The target was the CRISPR-associated endoribonuclease Cas2 from Chloroflexota.

Target sequence: MNRVIVTYDITDDKARKKISDCCLDYGLDRHQFSVFSGLLKPIHLRALAKALEPLTETGQVLIIQIAADDWEKRIEIGARP

Starting nanobody, numbered sequentially along the chain: QVQLVESGGGLVQPGGSLRLSCAASGSDVSRNLMGWYRQAPGKQRELVAHIFTNGLTNYADSVKGRFTISRDNAKNTVYLQMNSLKPEDTAVYYCNELSRRGGRDPYGDGGAYDSWGQGTQVTVSS

Every structure and binding outcome here is a computational prediction, and none comes from an assay.

## Trial 1: L33→K

The binder's L33, in CDR1, packed against the target's D25 and Y26. Replacing it with lysine was predicted to weaken binding greatly, and the complex could not be modelled reliably. Although the acidic D25 was close, a charged side chain was probably a poor substitute for leucine against the ring of Y26.

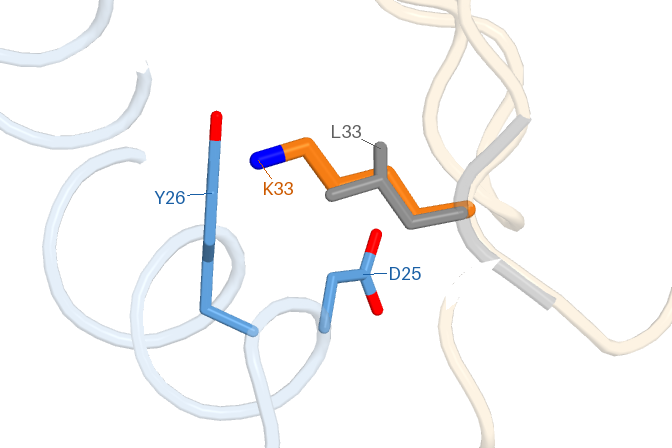
L33→K beside D25 and Y26, with the old side chain in gray, the new one in orange and target residues in blue. Dashes in these pictures mark polar contacts in a single prediction; the text follows the consensus of the predictions, so the two can differ.

## Trial 2: D114→N

In CDR3, D114 lay against two target residues, forming a salt bridge with K41 and a hydrogen bond with H44. Asparagine was computed to be strongly unfavorable, leaving no dependable pose. It keeps roughly the shape of aspartate but lacks the charge, which suggests that the charge mattered.

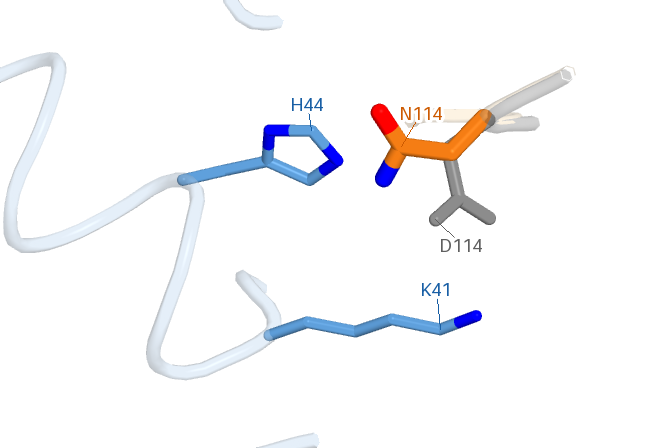
D114→N near the target's K41 and H44.

## Trial 3: L33→F

This mutation put an aromatic ring in place of the leucine touching the target's D25 and Y26. Binding was predicted to weaken sharply, and the binder's placement became uncertain. Being hydrophobic was apparently not enough, perhaps because the larger, rigid ring did not fit.

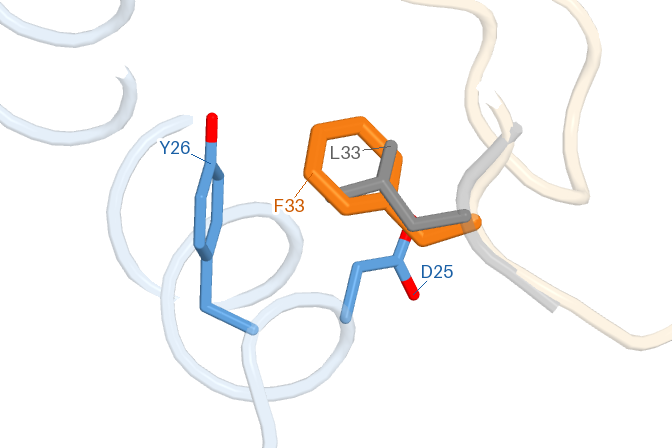
L33→F next to the target's D25 and Y26.

## Trial 4: D114→G

Glycine removed the side chain that paired with the target's K41 and H44. The change was computed to be highly unfavorable, with no credible complex. Both replacements for D114 had lost its carboxylate, making that group the likeliest requirement.

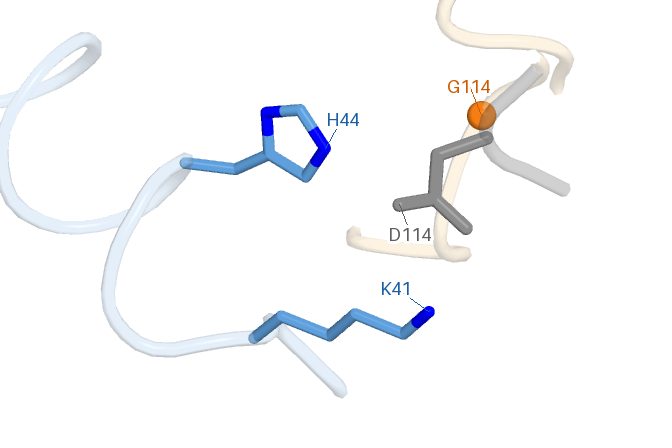
D114→G with the target's K41 and H44.

## Trial 5: L98→R

L98, in CDR3, rested against the target's Y26 and H44. Arginine here was predicted to weaken binding severely, and no trustworthy pose emerged. A long, charged side chain may have been hard to bury against those two rings.

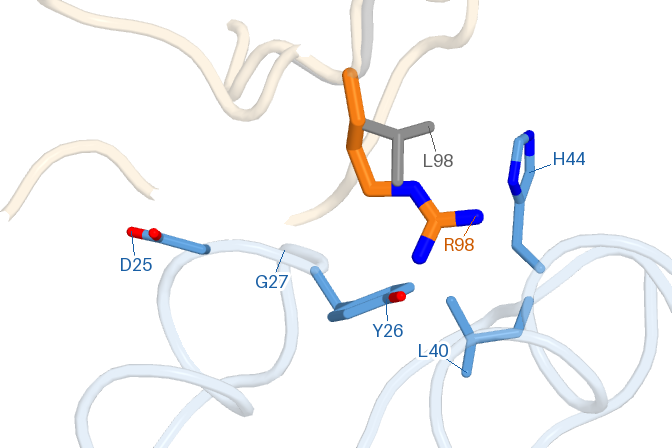
L98→R among the target's D25, Y26, G27, L40 and H44.

## Trial 6: Y107→Q

Y107, in CDR3, packed against the target's H31, R74, E76 and R80. Exchanging it for glutamine was predicted to strengthen binding, and this variant became the incumbent.

Q107 only grazed R74. Elsewhere, the binder's R100 gained a hydrogen bond to the backbone of target G27, and its D61 no longer sat near the like-charged target E53. The binder's P106 lost contacts with target R3 and D29. Shedding the tyrosine may have let the binder settle more comfortably, though the contacts offer no clear explanation.

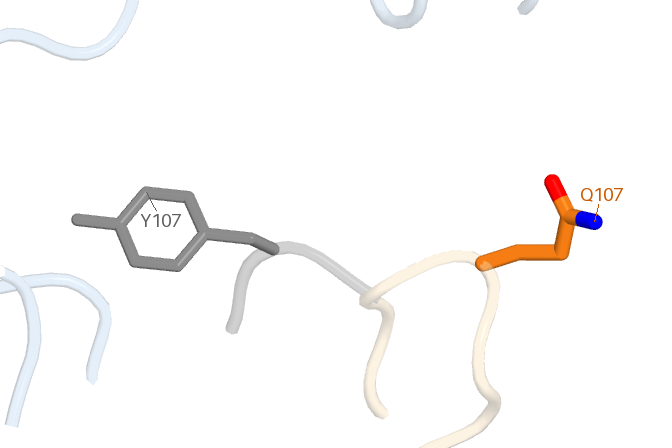
Y107→Q, with no target residue near enough to be drawn.

## Trial 7: N58→R

In CDR2, N58 touched the target's A51. Lengthening it to arginine was computed to be unfavorable relative to the incumbent. R58 hydrogen-bonded to the backbone of A51 and packed against both A51 and P54, so added contact did not explain the result. One possibility is the cost of placing a positive charge near the target's K50.

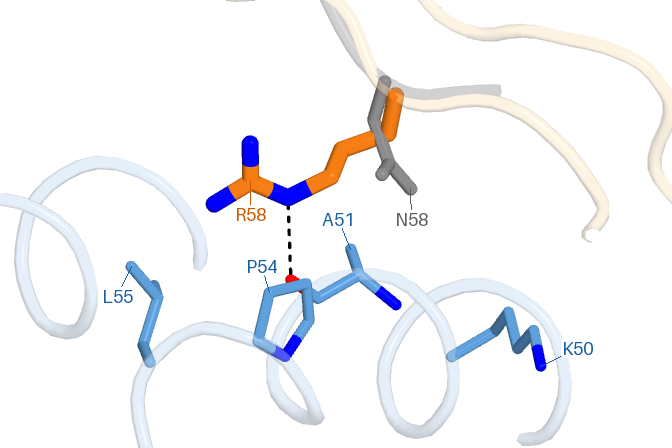
R58 replacing asparagine near the target's K50, A51, P54 and L55.

## Trial 8: R104→E

The incumbent's R104, in CDR3, only brushed the target's D29 and R30. Reversing its charge with glutamate left predicted binding about the same, and the mutation was not kept. E104 made no lasting contact with the target, suggesting a position on the fringe of the interface.

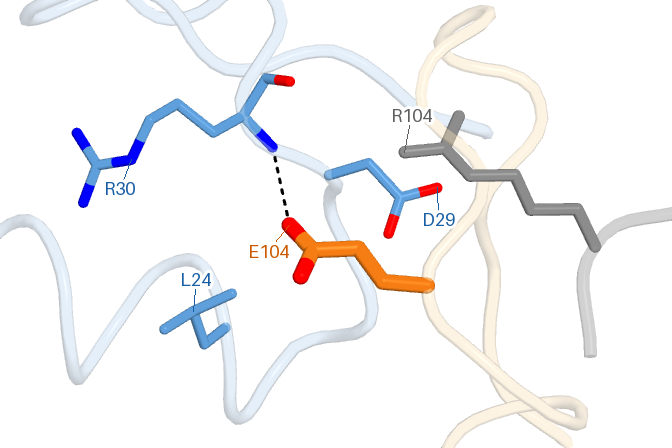
R104→E near the target's L24, D29 and R30.

## Trial 9: R100→N

R100, in CDR3, hydrogen-bonded to the backbone of target L24, G27 and L28, packed on L24 and G27, and formed a salt bridge with D29. Asparagine was predicted to weaken binding greatly. The binder shifted, and N100 was left touching only D25. The lost bonds may have contributed, but this trial could not separate their loss from a poor fit of asparagine itself.

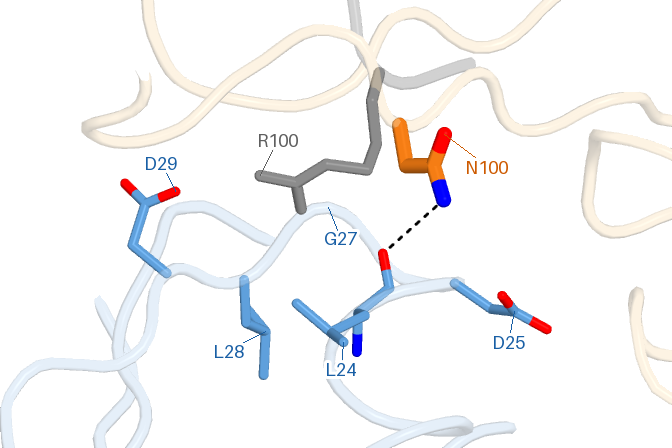
R100→N beside the target's L24, D25, G27, L28 and D29.

## Trial 10: G111→S

G111, in CDR3, made a backbone-to-backbone hydrogen bond with the target's G27. Adding a serine side chain was computed to be unfavorable. S111 packed on target L39 instead, and the binder's R100 lost its bond to the backbone of L28. Glycine probably allowed a close approach or a loop shape that serine disturbed.

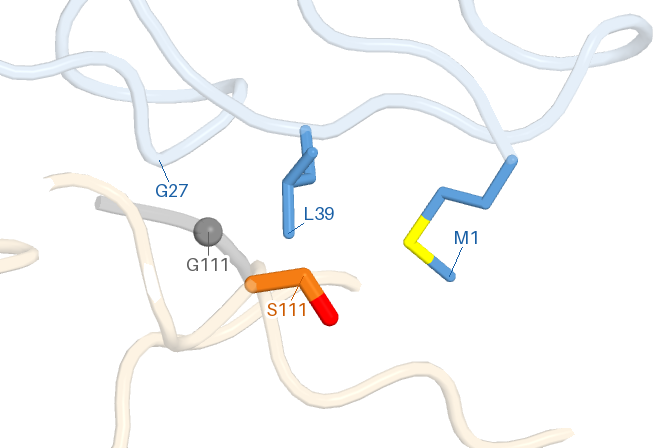
G111→S with the target's M1, G27 and L39.

## Trial 11: D109→G

D109, also in CDR3, formed a salt bridge with the target's R3. Trimming it to glycine was computed to be roughly neutral, and the incumbent stayed. G109 made only slight contact with R3. The bridge seemed dispensable, as exposed charge pairs often are when water can satisfy both partners.

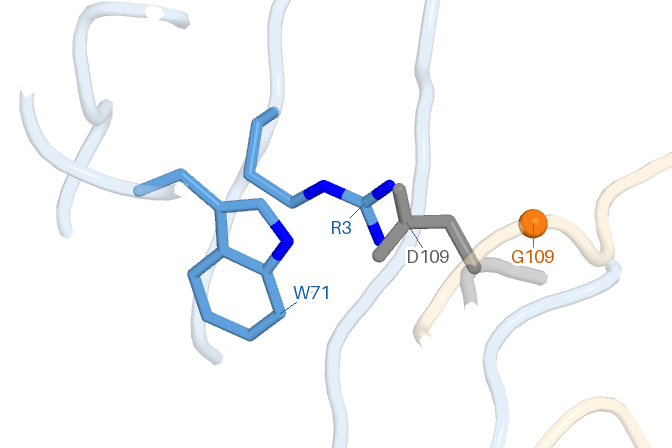
D109→G near the target's R3 and W71.

## Trial 12: N54→F

N54, in CDR2, made just a glancing contact with the target's D21. Phenylalanine was predicted to strengthen binding greatly, and the variant, which also carried Y107→Q, became the incumbent.

F54 packed against K18, D21, C22 and D25 along one face of a target helix, and the binder's N58 gained a hydrogen bond to the backbone of target K50. The ring likely covered surface that asparagine had left unused. Even charged residues offer such surface through the carbon atoms of their side chains.

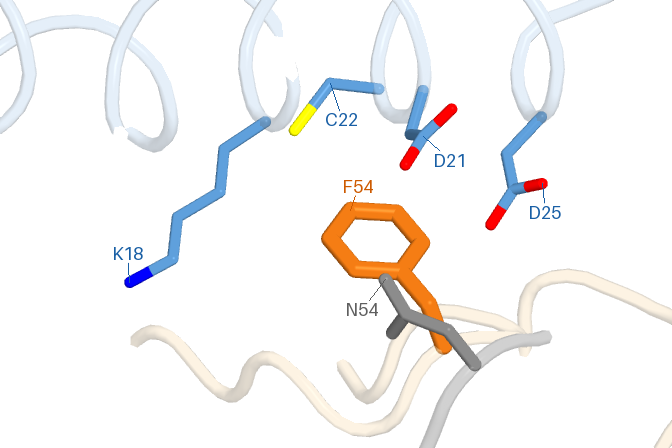
N54→F against the target's K18, D21, C22 and D25.

## Trial 13: L33→K

In the new incumbent, L33 packed on the target's Y26 alone. Lysine, tried again in this setting, was computed to be very unfavorable and gave no reliable pose. The added packing at F54 apparently could not offset a charge beside Y26.

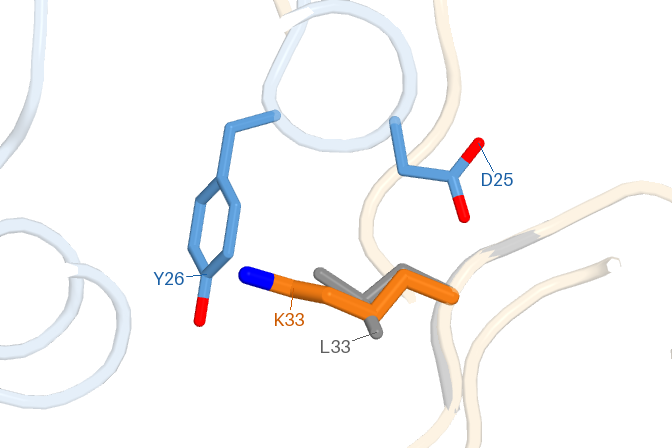
L33→K alongside the target's D25 and Y26.

## Trial 14: L98→R

L98 still lay against the target's Y26 and H44 when arginine was retested. A large weakening of binding was predicted, again without a convincing complex. The same result in two designs pointed to a site that tolerated extra length or charge poorly.

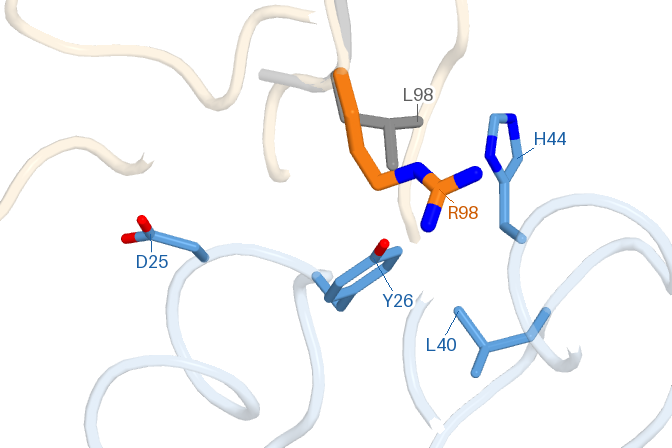
L98→R near the target's D25, Y26, L40 and H44.

## Trial 15: L33→R

Arginine next replaced the leucine resting on the target's Y26. This was predicted to weaken binding drastically, and the binder could not be placed with any certainty. Like lysine and phenylalanine, arginine reaches farther than leucine, so limited room could account for all three results.

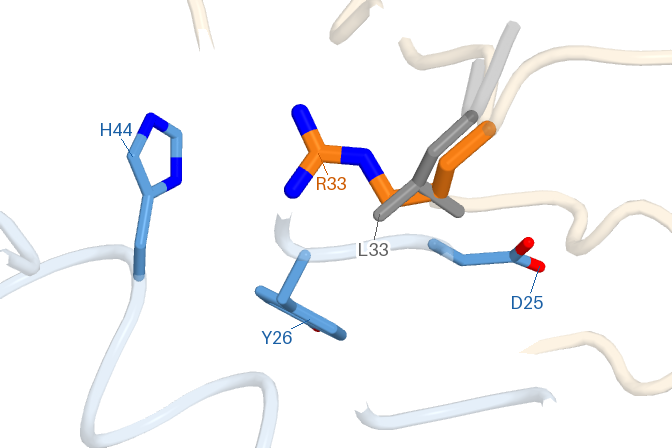
L33→R with the target's D25, Y26 and H44.

## Trial 16: N96→R

N96, at the base of CDR3, scarcely touched the target's H44. Arginine was computed to be strongly unfavorable, with no dependable pose. It may have crowded H44, which the binder's Y37, L98, D114 and W116 already surrounded. A light contact did not necessarily mean spare room.

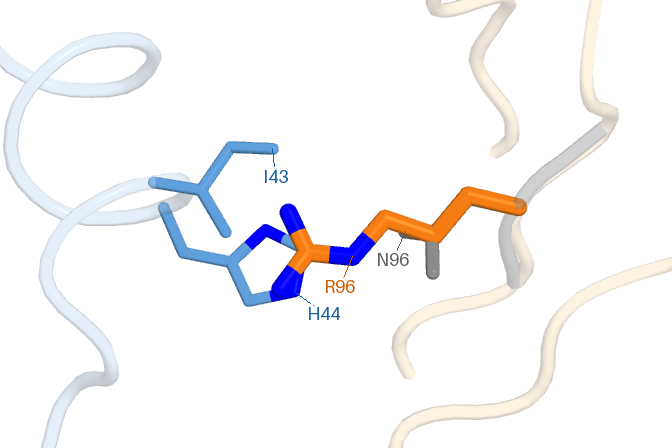
N96→R beside the target's I43 and H44.

## Trial 17: R100→S

R100 now bonded to the backbone of target L24 and L28, packed on G27 and paired with D29. With serine in its place, predicted binding was essentially unchanged, and the incumbent was retained.

S100 touched only D25. The binder's D109 gained packing on target L39, while its Y37 lost a hydrogen bond to H44. The arginine's many contacts therefore seemed not to be essential here. Serine may have fitted better than asparagine had, or F54, absent in that earlier trial, may have steadied the binder.

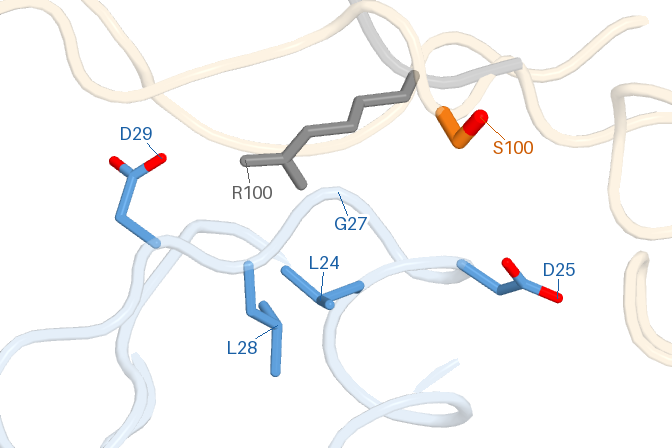
R100→S near the target's L24, D25, G27, L28 and D29.

## Trial 18: R104→H

In this incumbent, R104 sat close to the target's like-charged R80. Histidine was computed to be neither favorable nor unfavorable, and was not adopted. H104 had no persistent target contact, so any repulsion it relieved was probably minor.

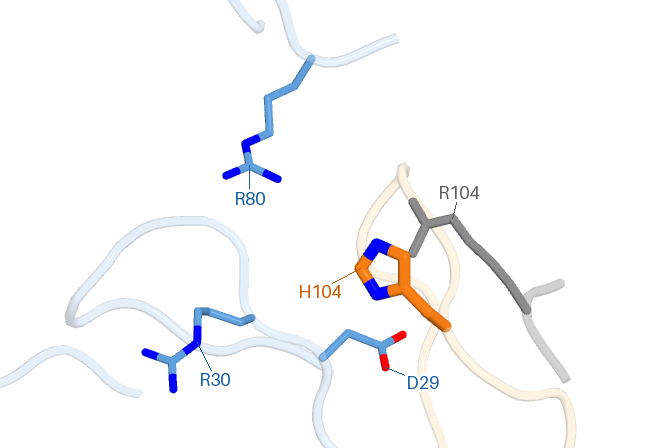
R104→H with the target's D29, R30 and R80.

## Trial 19: L33→I

The leucine on the target's Y26 was exchanged for its isomer, isoleucine. Predicted binding stayed about level, so leucine was kept. I33 packed on both D25 and Y26, while the binder's F54 lost contact with K18 and its R100 lost the bond to L28. Matching leucine's size and nonpolar character probably explained the tolerance.

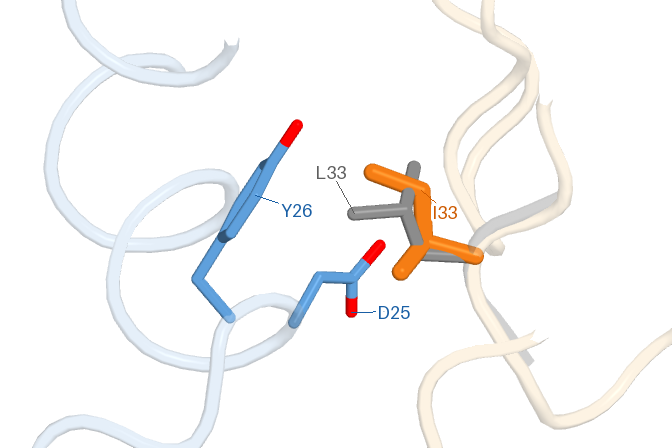
L33→I against the target's D25 and Y26.

## The final design

The best design carried Y107→Q and N54→F. It was predicted to bind far more strongly than the starting nanobody, with a confidently modelled interface.

Final sequence: QVQLVESGGGLVQPGGSLRLSCAASGSDVSRNLMGWYRQAPGKQRELVAHIFTFGLTNYADSVKGRFTISRDNAKNTVYLQMNSLKPEDTAVYYCNELSRRGGRDPQGDGGAYDSWGQGTQVTVSS

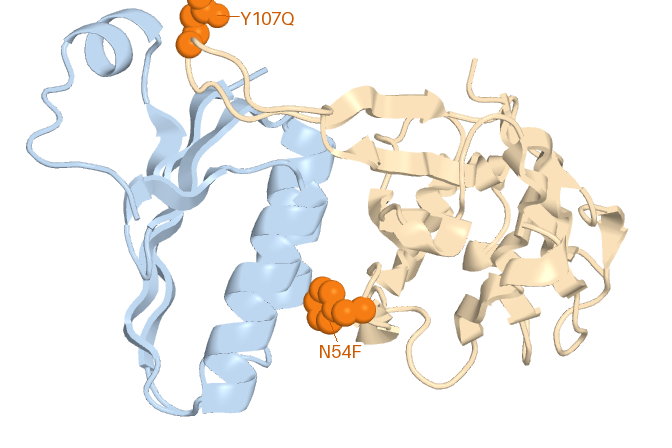
The final complex, with the target in pale blue, the binder in pale orange and the mutated side chains as orange spheres.

The predictions favored a binder fitted closely around the target's Y26 and H44. That meant leucine or isoleucine at binder position 33, leucine at 98, and aspartate at 114 to pair with K41 and H44. They also favored phenylalanine at 54 over the helix bearing K18, D21, C22 and D25, glycine at 111 beside G27, and glutamine over tyrosine at 107. The binder's H50, F52 and T53, and its framework contacts with I43, H44 and A47, completed the modelled interface but were never varied.

The predictions disfavored long or bulky side chains at 33, arginine at 58, 96 or 98, and loss of the acid at 114. Position 100 accepted serine in one design but not asparagine in another, while 104 and 109 tolerated the changes tried.